Interviewer: The binder, a nanobody, covers a patch of helix and strand on a type II toxin-antitoxin system toxin of the RelE/ParE family, from Bacteroidota.

The target is: MKVSFERIFEKDAKKLPTEIQQKLKNLISTVQWADSLSKINASKMEAAKNAYRIRIGHYRVGFYLIKDEIIFSRVLNRKEMYRYFPKK

The starting nanobody is: QVQLQESGGGLVQAGGSLRLSCAASGNLDDFIAAGWYRQAPGKEREFVASILWNGNTNYADSVKGRFTISRDNAKNTVYLQMNSLKPEDTAVYYCAVSRGFHLRRVSEADYWGQGTQVTVSS

Computed backbone of the complex, before any changes:
């Protein structure tokens, strides 16, 4: 699947511990090679259409799926992800 | 901290080819993006090409189809293969890296090389 990144995702990612950054790189590569969301452990979020999240330890990766493109939006701890993702 | 050293520049006739190399002294895997920029005399530095750690590439319209960016993490090196060179490709070429997921604007680069001269004669 095609992947892209919002600039706020870049800011979030720069704050992560190095170990988590490496896990994030691996996750993004796995998503890119996936044929569909059913092949990855993404949970759909009820608050908005097209919004999903994936768990990395205590962190969550939030993304949108729009027209076969995955747009990575946020990577935050669980409490902050609930508060700030998806966008209103 | 990383140091970047470009090589492979020189004088070439129009229609010719050159391959630029950018050797990193630090671990290139620490950076999300690597890229090439160029600056002609009297002009601002401009984007040429970028590559993410996952292989995603982006090119300036003026070089699409003629230039190819690649990276070799085992050699800690980024390459720019330049084919079908034109006199307007004459510039100092700079290597850059970023910890961010975007590398297109000059302000998005975290570290720069010192540059290598490419001169394309007609």
């Amino acid at each position: 699947m095609k992947v892209s990144f919002e600039r706020i995702f870049e800011k979030d990612a720069k704050k992560l511990p190095t170990e988590i950054q490496q896990k994030l790189k691996n996750l993004i590569s796995t998503v890119q090679w996936a044929d569909s969301l059913s092949k990855i452990n993404a949970s759909k979020m009820e608050a908005a259409k097209n919004a999903y999240r994936i768990r990395i330890g205590h962190y969550r990766v939030g993304f949108y799926l729009i027209k076969d493109e995955i747009i990575f939006s946020r990577v935050l701890n669980r409490k902050e992800m609930y508060r700030y993702f998806p966008k209103k | 901290q990383v140091q970047l050293q470009e090589s492979g520049g020189g004088l070439v006739q129009a229609g010719g080819s050159l391959r630029l190399s950018c050797a990193a002294s630090g671990n290139l895997d620490d950076f999300i993006a690597a890229g090439w920029y160029r600056q002609a005399p009297g002009k601002e530095r401009e984007f040429v090409a970028s590559i993410l750690w996952n292989g995603n590439t982006n090119y300036a319209d003026s070089v699409k189809g003629r230039f190819t960016i690649s990276r070799d993490n085992a050699k800690n090196t980024v390459y720019l293969q330049m084919n079908s060179l034109k006199p307007e490709d004459t510039a100092v070429y700079y290597c850059a890296v970023s910890r961010g997921f975007h590398l297109r604007r000059v302000s998005e680069a975290d570290y720069w090389g010192q540059g290598t001269q490419v001169t394309v004669s007609s």

What is that surface like?

Designer: The target offers V3 and F5 on a strand, E6 in a loop, and helical residues including R7, F9, E10, A13, K25, I28, S29 and Q32, mixing hydrophobic and polar chemistry. Nanobody numbering is sequential, rather than an antibody scheme. All structures and binding changes here are computed predictions, not observations.

Interviewer: Is H102F, in the binder's CDR3, harmful or helpful to the complex?

Designer: Helpful, the prediction says. The starting design has no reliable placement, whereas F102 rests against target F5, E6, R7 and E10. A nonpolar ring plausibly suits F5 and the carbon stretches of those charged side chains. This becomes the parent sequence.

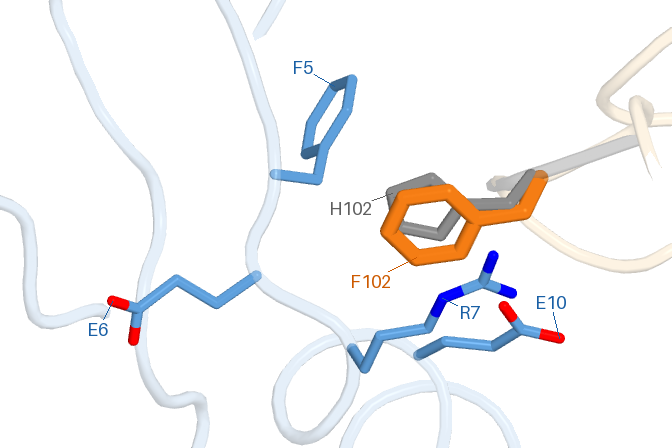
H102F beside target F5, E6, R7 and E10, with the old side chain gray, the new orange and the target's residues blue. Here and below, any dashes link polar atoms that lie close in one sampled model; the description keeps to bonds found in a majority of the models.

Interviewer: Would F102L be worth keeping?

Designer: No, predicted binding declines sharply. Leucine is hydrophobic too, but the model can no longer place the binder confidently, suggesting that the flat ring matters. F102 stays.

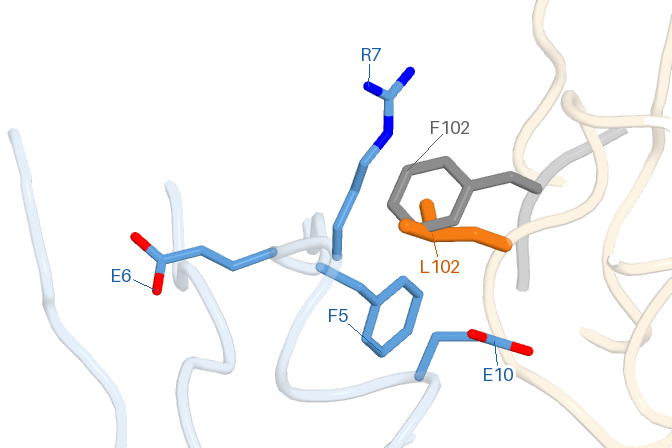
F102L with target F5, E6, R7 and E10.

Interviewer: How would I32L + N54G + G100Q change the interaction?

Designer: It is predicted to weaken greatly, with no dependable pose. In the parent, CDR1's I32 leans on target K25, CDR2's N54 hydrogen-bonds to target Q32, and CDR3's G100 grazes target E10 and K14. Glycine removes a hydrogen-bonding amide, but the blame cannot be divided.

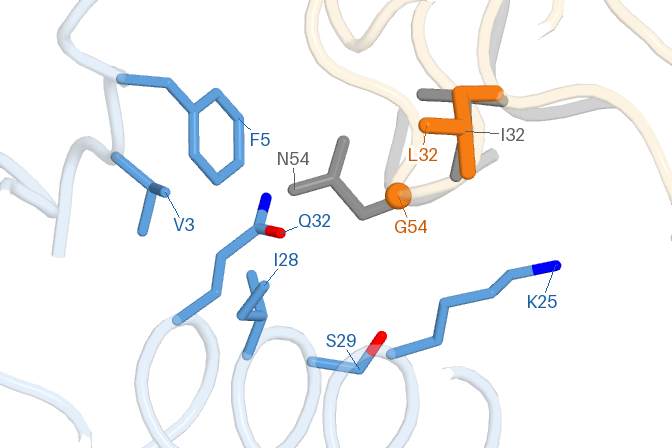
N54G and I32L on the parent's pose, with target residues including K25 and Q32.

Interviewer: Does F102A help or harm?

Designer: It harms predicted binding and leaves the placement uncertain. A methyl group presumably cannot replace the ring's packing across target F5, E6, R7 and E10.

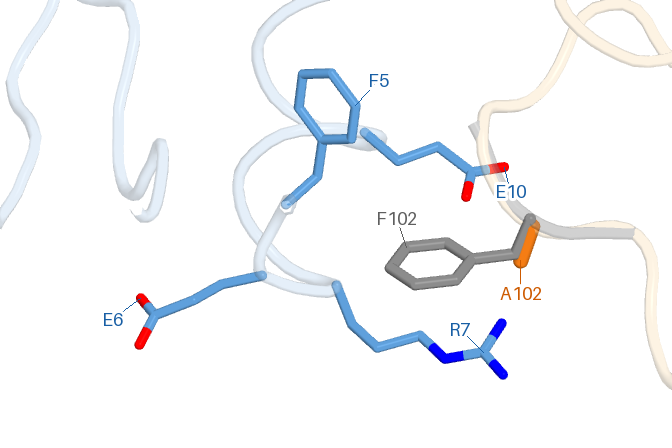
F102A on the parent's pose, with target F5, E6, R7 and E10.

Interviewer: Is F102I worth adopting?

Designer: No, modelled binding declines, and no convincing pose emerges. Branched isoleucine, like leucine, seems a poor match for the surface the ring covers.

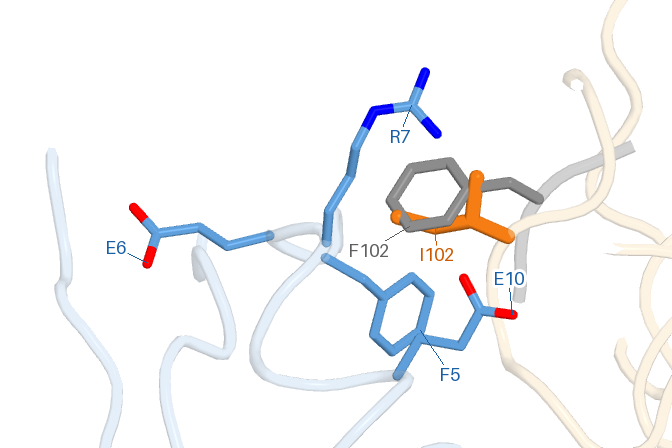
F102I beside target F5, E6, R7 and E10.

Interviewer: What would F102Y do to the interaction?

Designer: Weaken it severely, by the prediction. The ring remains, yet the binder has no settled position. The added hydroxyl may lack room or a hydrogen-bond partner.

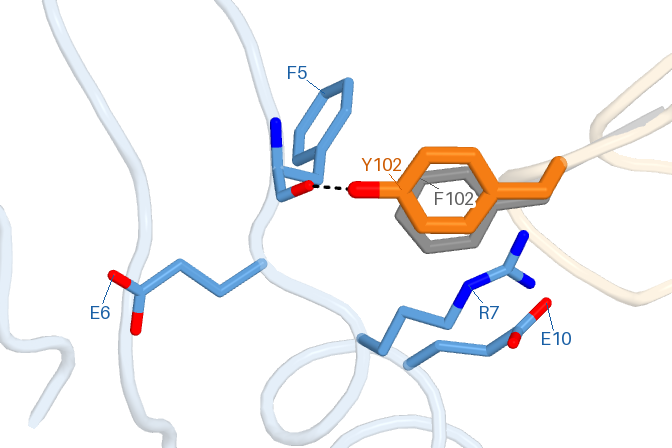
F102Y against target F5, E6, R7 and E10.

Interviewer: Is F102S harmful or helpful?

Designer: Harmful, in the model. Small, polar serine only brushes target E10, and the salt bridge from binder E108 to target R7 disappears. The ring may therefore support neighbouring contacts too.

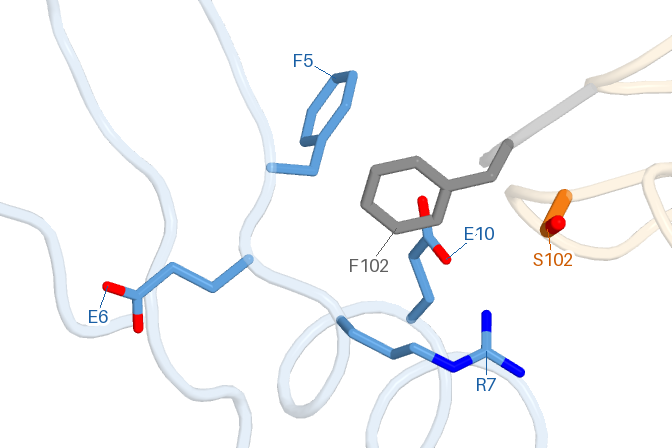
F102S near target F5, E6, R7 and E10.

Interviewer: Next door, would F101H be worth keeping?

Designer: No, expected binding falls steeply, and the pose becomes unreliable. Binder F101 nestles among target F5, F9, E10, A13 and I28, a mostly hydrophobic site that probably disfavors a polar ring.

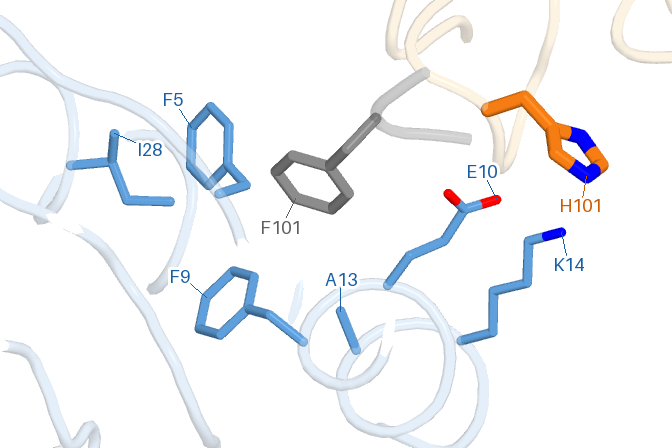
F101H on the parent's pose, with target F5, F9, E10, A13, K14 and I28.

Interviewer: How would L52I + F102Y + R105K affect the interaction?

Designer: They would weaken it greatly, the model says, leaving no credible pose. In the parent, L52 in CDR2 joins F102 against target F5, while CDR3's R105 sits near the like-charged target R7. F102Y is very damaging alone, so this says little about the other two.

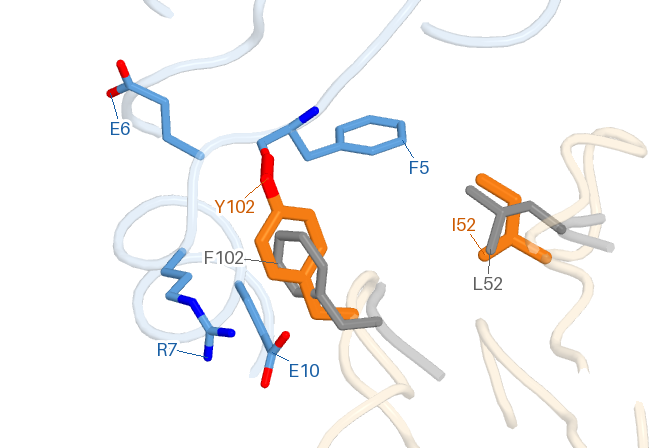
F102Y and L52I with target F5, E6, R7 and E10.

Interviewer: Does E108L, in CDR3, help or harm the complex?

Designer: It does heavy predicted harm. Leucine cannot form glutamate's salt bridge with target R7, and the placement turns uncertain. That charge pair may help anchor the loop.

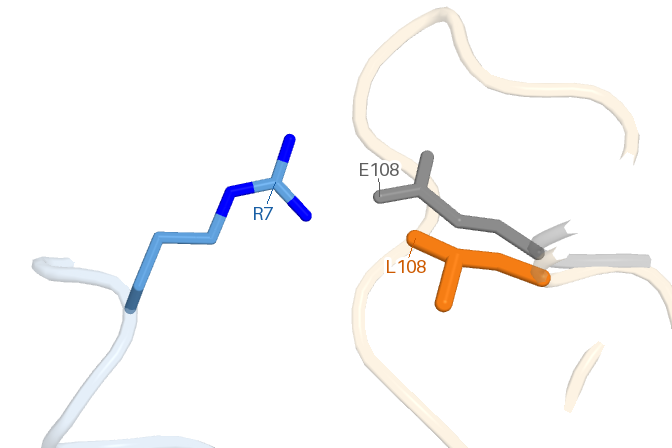
E108L on the parent's pose, with target R7.

Interviewer: Would L52A be worth adopting?

Designer: No, computed binding drops sharply, with no trustworthy pose. Alanine is probably too short to reach target F5 as leucine does. The parent still carries only H102F.

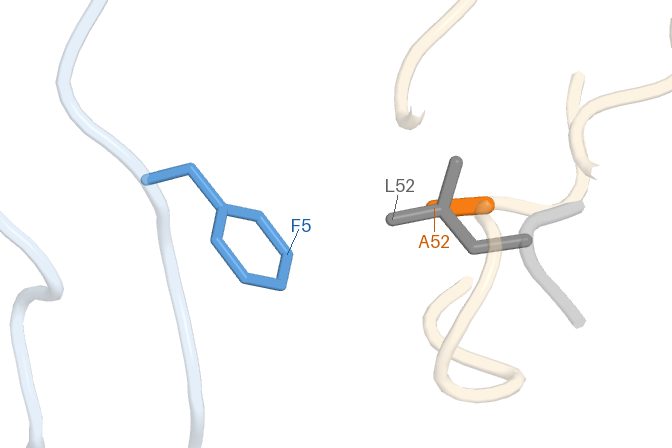
L52A on the parent's pose, with target F5.

Interviewer: How would F31W + N58D + R99Q, one in each CDR, change the interaction?

Designer: They are predicted to strengthen it. None of the old residues touches the target consistently. Now W31 skims target K25, Q99 skims target K14, and D58 stays out of contact. Less positive charge might suit those lysines, but such faint contacts explain little, and no single change can take credit. All three enter the parent sequence.

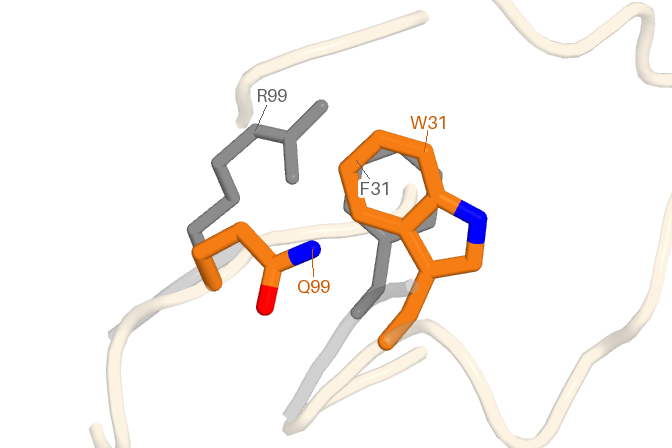
F31W and R99Q, with no target residue close enough to draw.

Interviewer: Is F102D harmful or helpful?

Designer: Very harmful, as modelled. This parent's F102 adds a backbone hydrogen bond to target E10 to its packing; aspartate keeps no steady contact, perhaps repelled by target E6 and E10. The binder shifts, losing I32's packing on target K25 and the hydrogen bonds from W53 and N54 to target S29 and Q32.

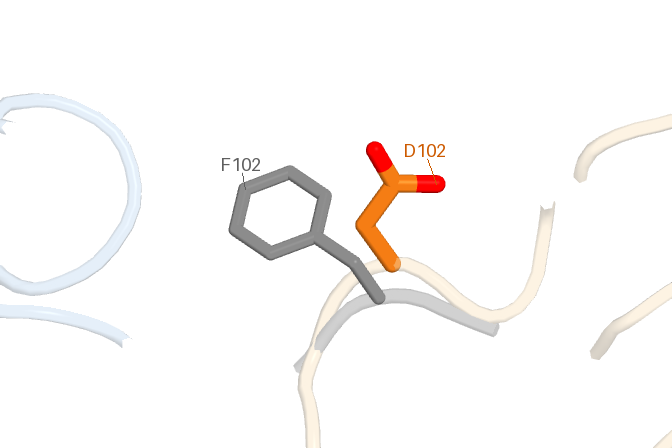
F102D, with the parent laid onto the candidate's pose and no target residue close enough to draw.

Interviewer: Would F101N + F102Y + R105Y be worth keeping?

Designer: No, predicted binding declines greatly, and the model cannot settle on a pose. Both phenylalanines that pack against target F5 and E10 give way to more polar residues. Any benefit from removing binder R105's charge near target R7 is hidden.

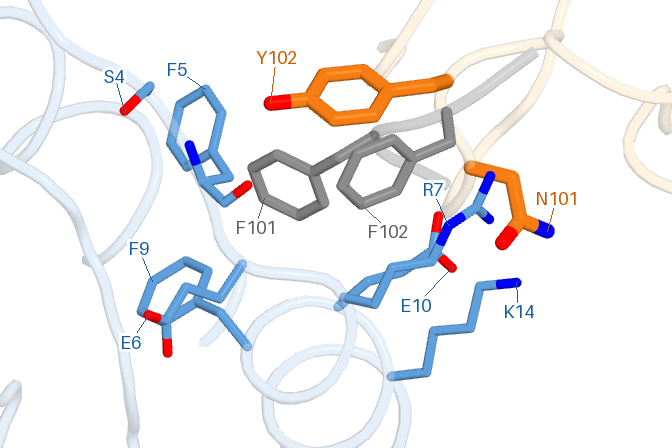
F102Y and F101N on the parent's pose, with target residues including F5, R7, F9 and E10.

Interviewer: What would F101L do to the interaction?

Designer: Weaken it greatly, according to the model. The binder moves, and L101 meets target Q21, L24 and K25 instead of F5, F9, E10 and A13. Binder N56 gains packing on target F5, but W53 loses it, and binder R104 approaches the like-charged target R7. Hydrophobicity alone seems insufficient at 101.

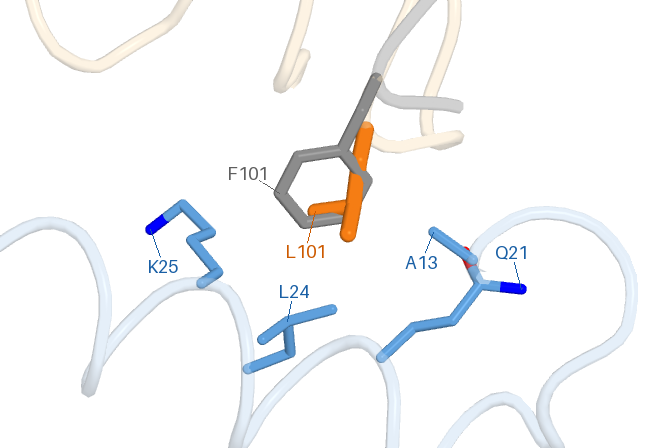
F101L, with the parent laid onto the candidate's pose, beside target A13, Q21, L24 and K25.

Interviewer: Does N56S, in CDR2, help or harm?

Designer: It harms predicted binding badly. Asparagine hydrogen-bonds to the backbone of target V3, while serine makes only glancing contact with target V3 and Q32. It is probably too short to make that bond.

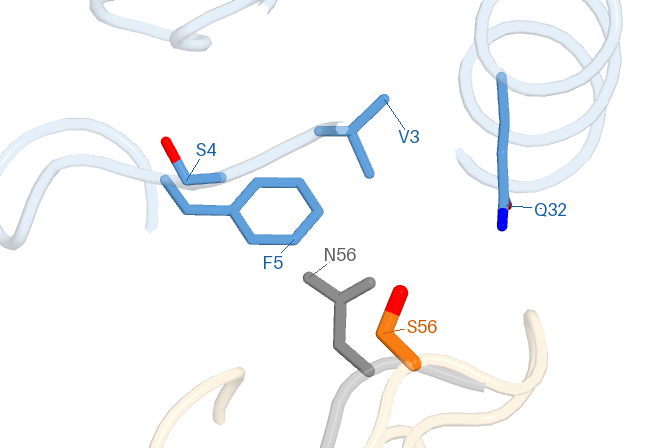
N56S with target V3, S4, F5 and Q32.

Interviewer: Is I32Y worth adopting?

Designer: No, expected binding falls sharply. Isoleucine packs against target K25, but tyrosine finds no lasting contact. Binder W31 settles on target Q21, L24 and K25, while D29 loses its backbone hydrogen bond to K25 and W53 loses its hold on target F5 and S29. The bulkier ring may disturb how the loops sit.

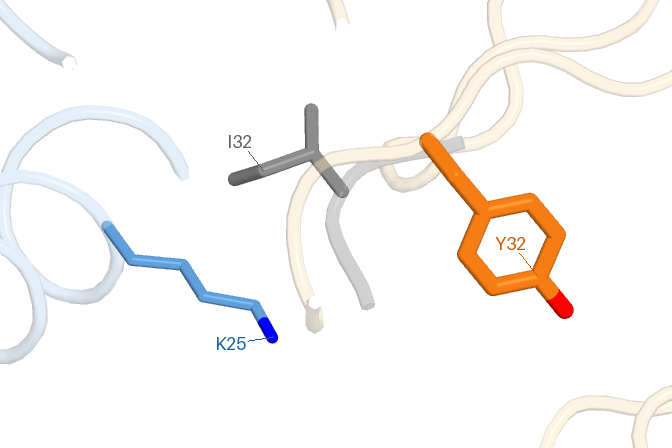
I32Y with target K25.

Interviewer: How would A34V, in CDR1, change the interaction?

Designer: It is predicted to strengthen it, so it joins the parent sequence. Neither residue touches the target steadily, so contacts don't explain the gain. Valine might brace the binder's loops.

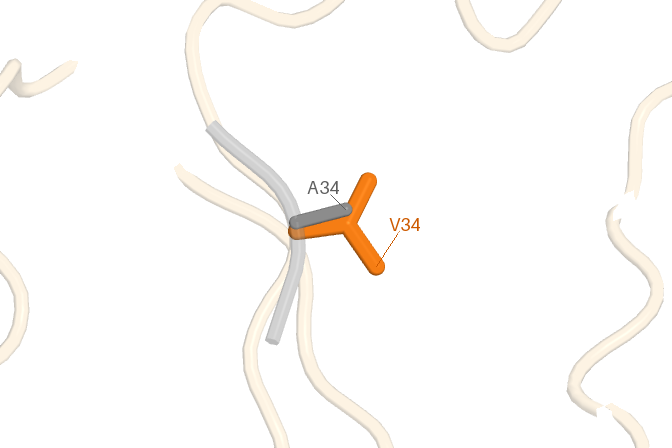
A34V, with no target residue close enough to draw.

Interviewer: Which design comes out best overall?

Designer: The one carrying F31W + A34V + N58D + R99Q + H102F. Its predicted binding is far better than the start's, though the interface is modelled with only moderate confidence.

Its sequence is: QVQLQESGGGLVQAGGSLRLSCAASGNLDDWIAVGWYRQAPGKEREFVASILWNGNTDYADSVKGRFTISRDNAKNTVYLQMNSLKPEDTAVYYCAVSQGFFLRRVSEADYWGQGTQVTVSS

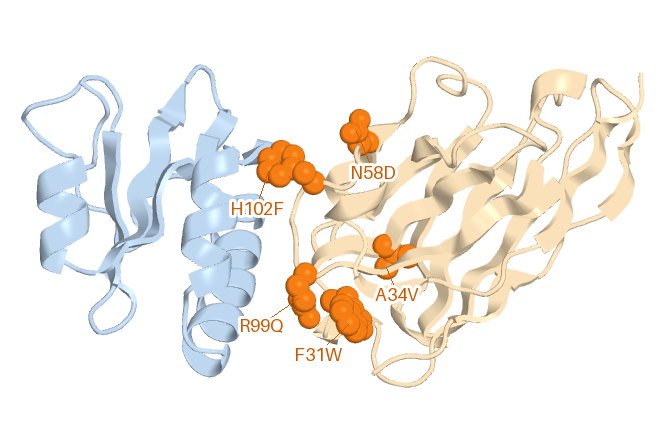
The final complex, target pale blue and binder pale orange, with side chains that differ from the start as orange spheres.

Interviewer: What does this target want from a binder?

Designer: The predictions favor phenylalanine at binder positions 101 and 102, one against target F5, F9, E10 and A13, the other across F5, E6, R7 and E10. Binder L52 and W53 add hydrophobic packing on target F5, and compact I32 rests on target K25.

Around that core, they favor polar side chains with enough reach: binder N56 to the target's V3 backbone, and acidic E108 to target R7. Binder N54 and W53 also hydrogen-bond to target Q32 and S29, though neither is changed alone. Valine at binder 34 and the W31, D58 and Q99 trio are favored despite little direct contact.

The predictions argue against aliphatic or polar replacements for either phenylalanine, even tyrosine at 102, and against shortening binder 52 or 56, putting a bulky ring at 32, or removing the charge at 108.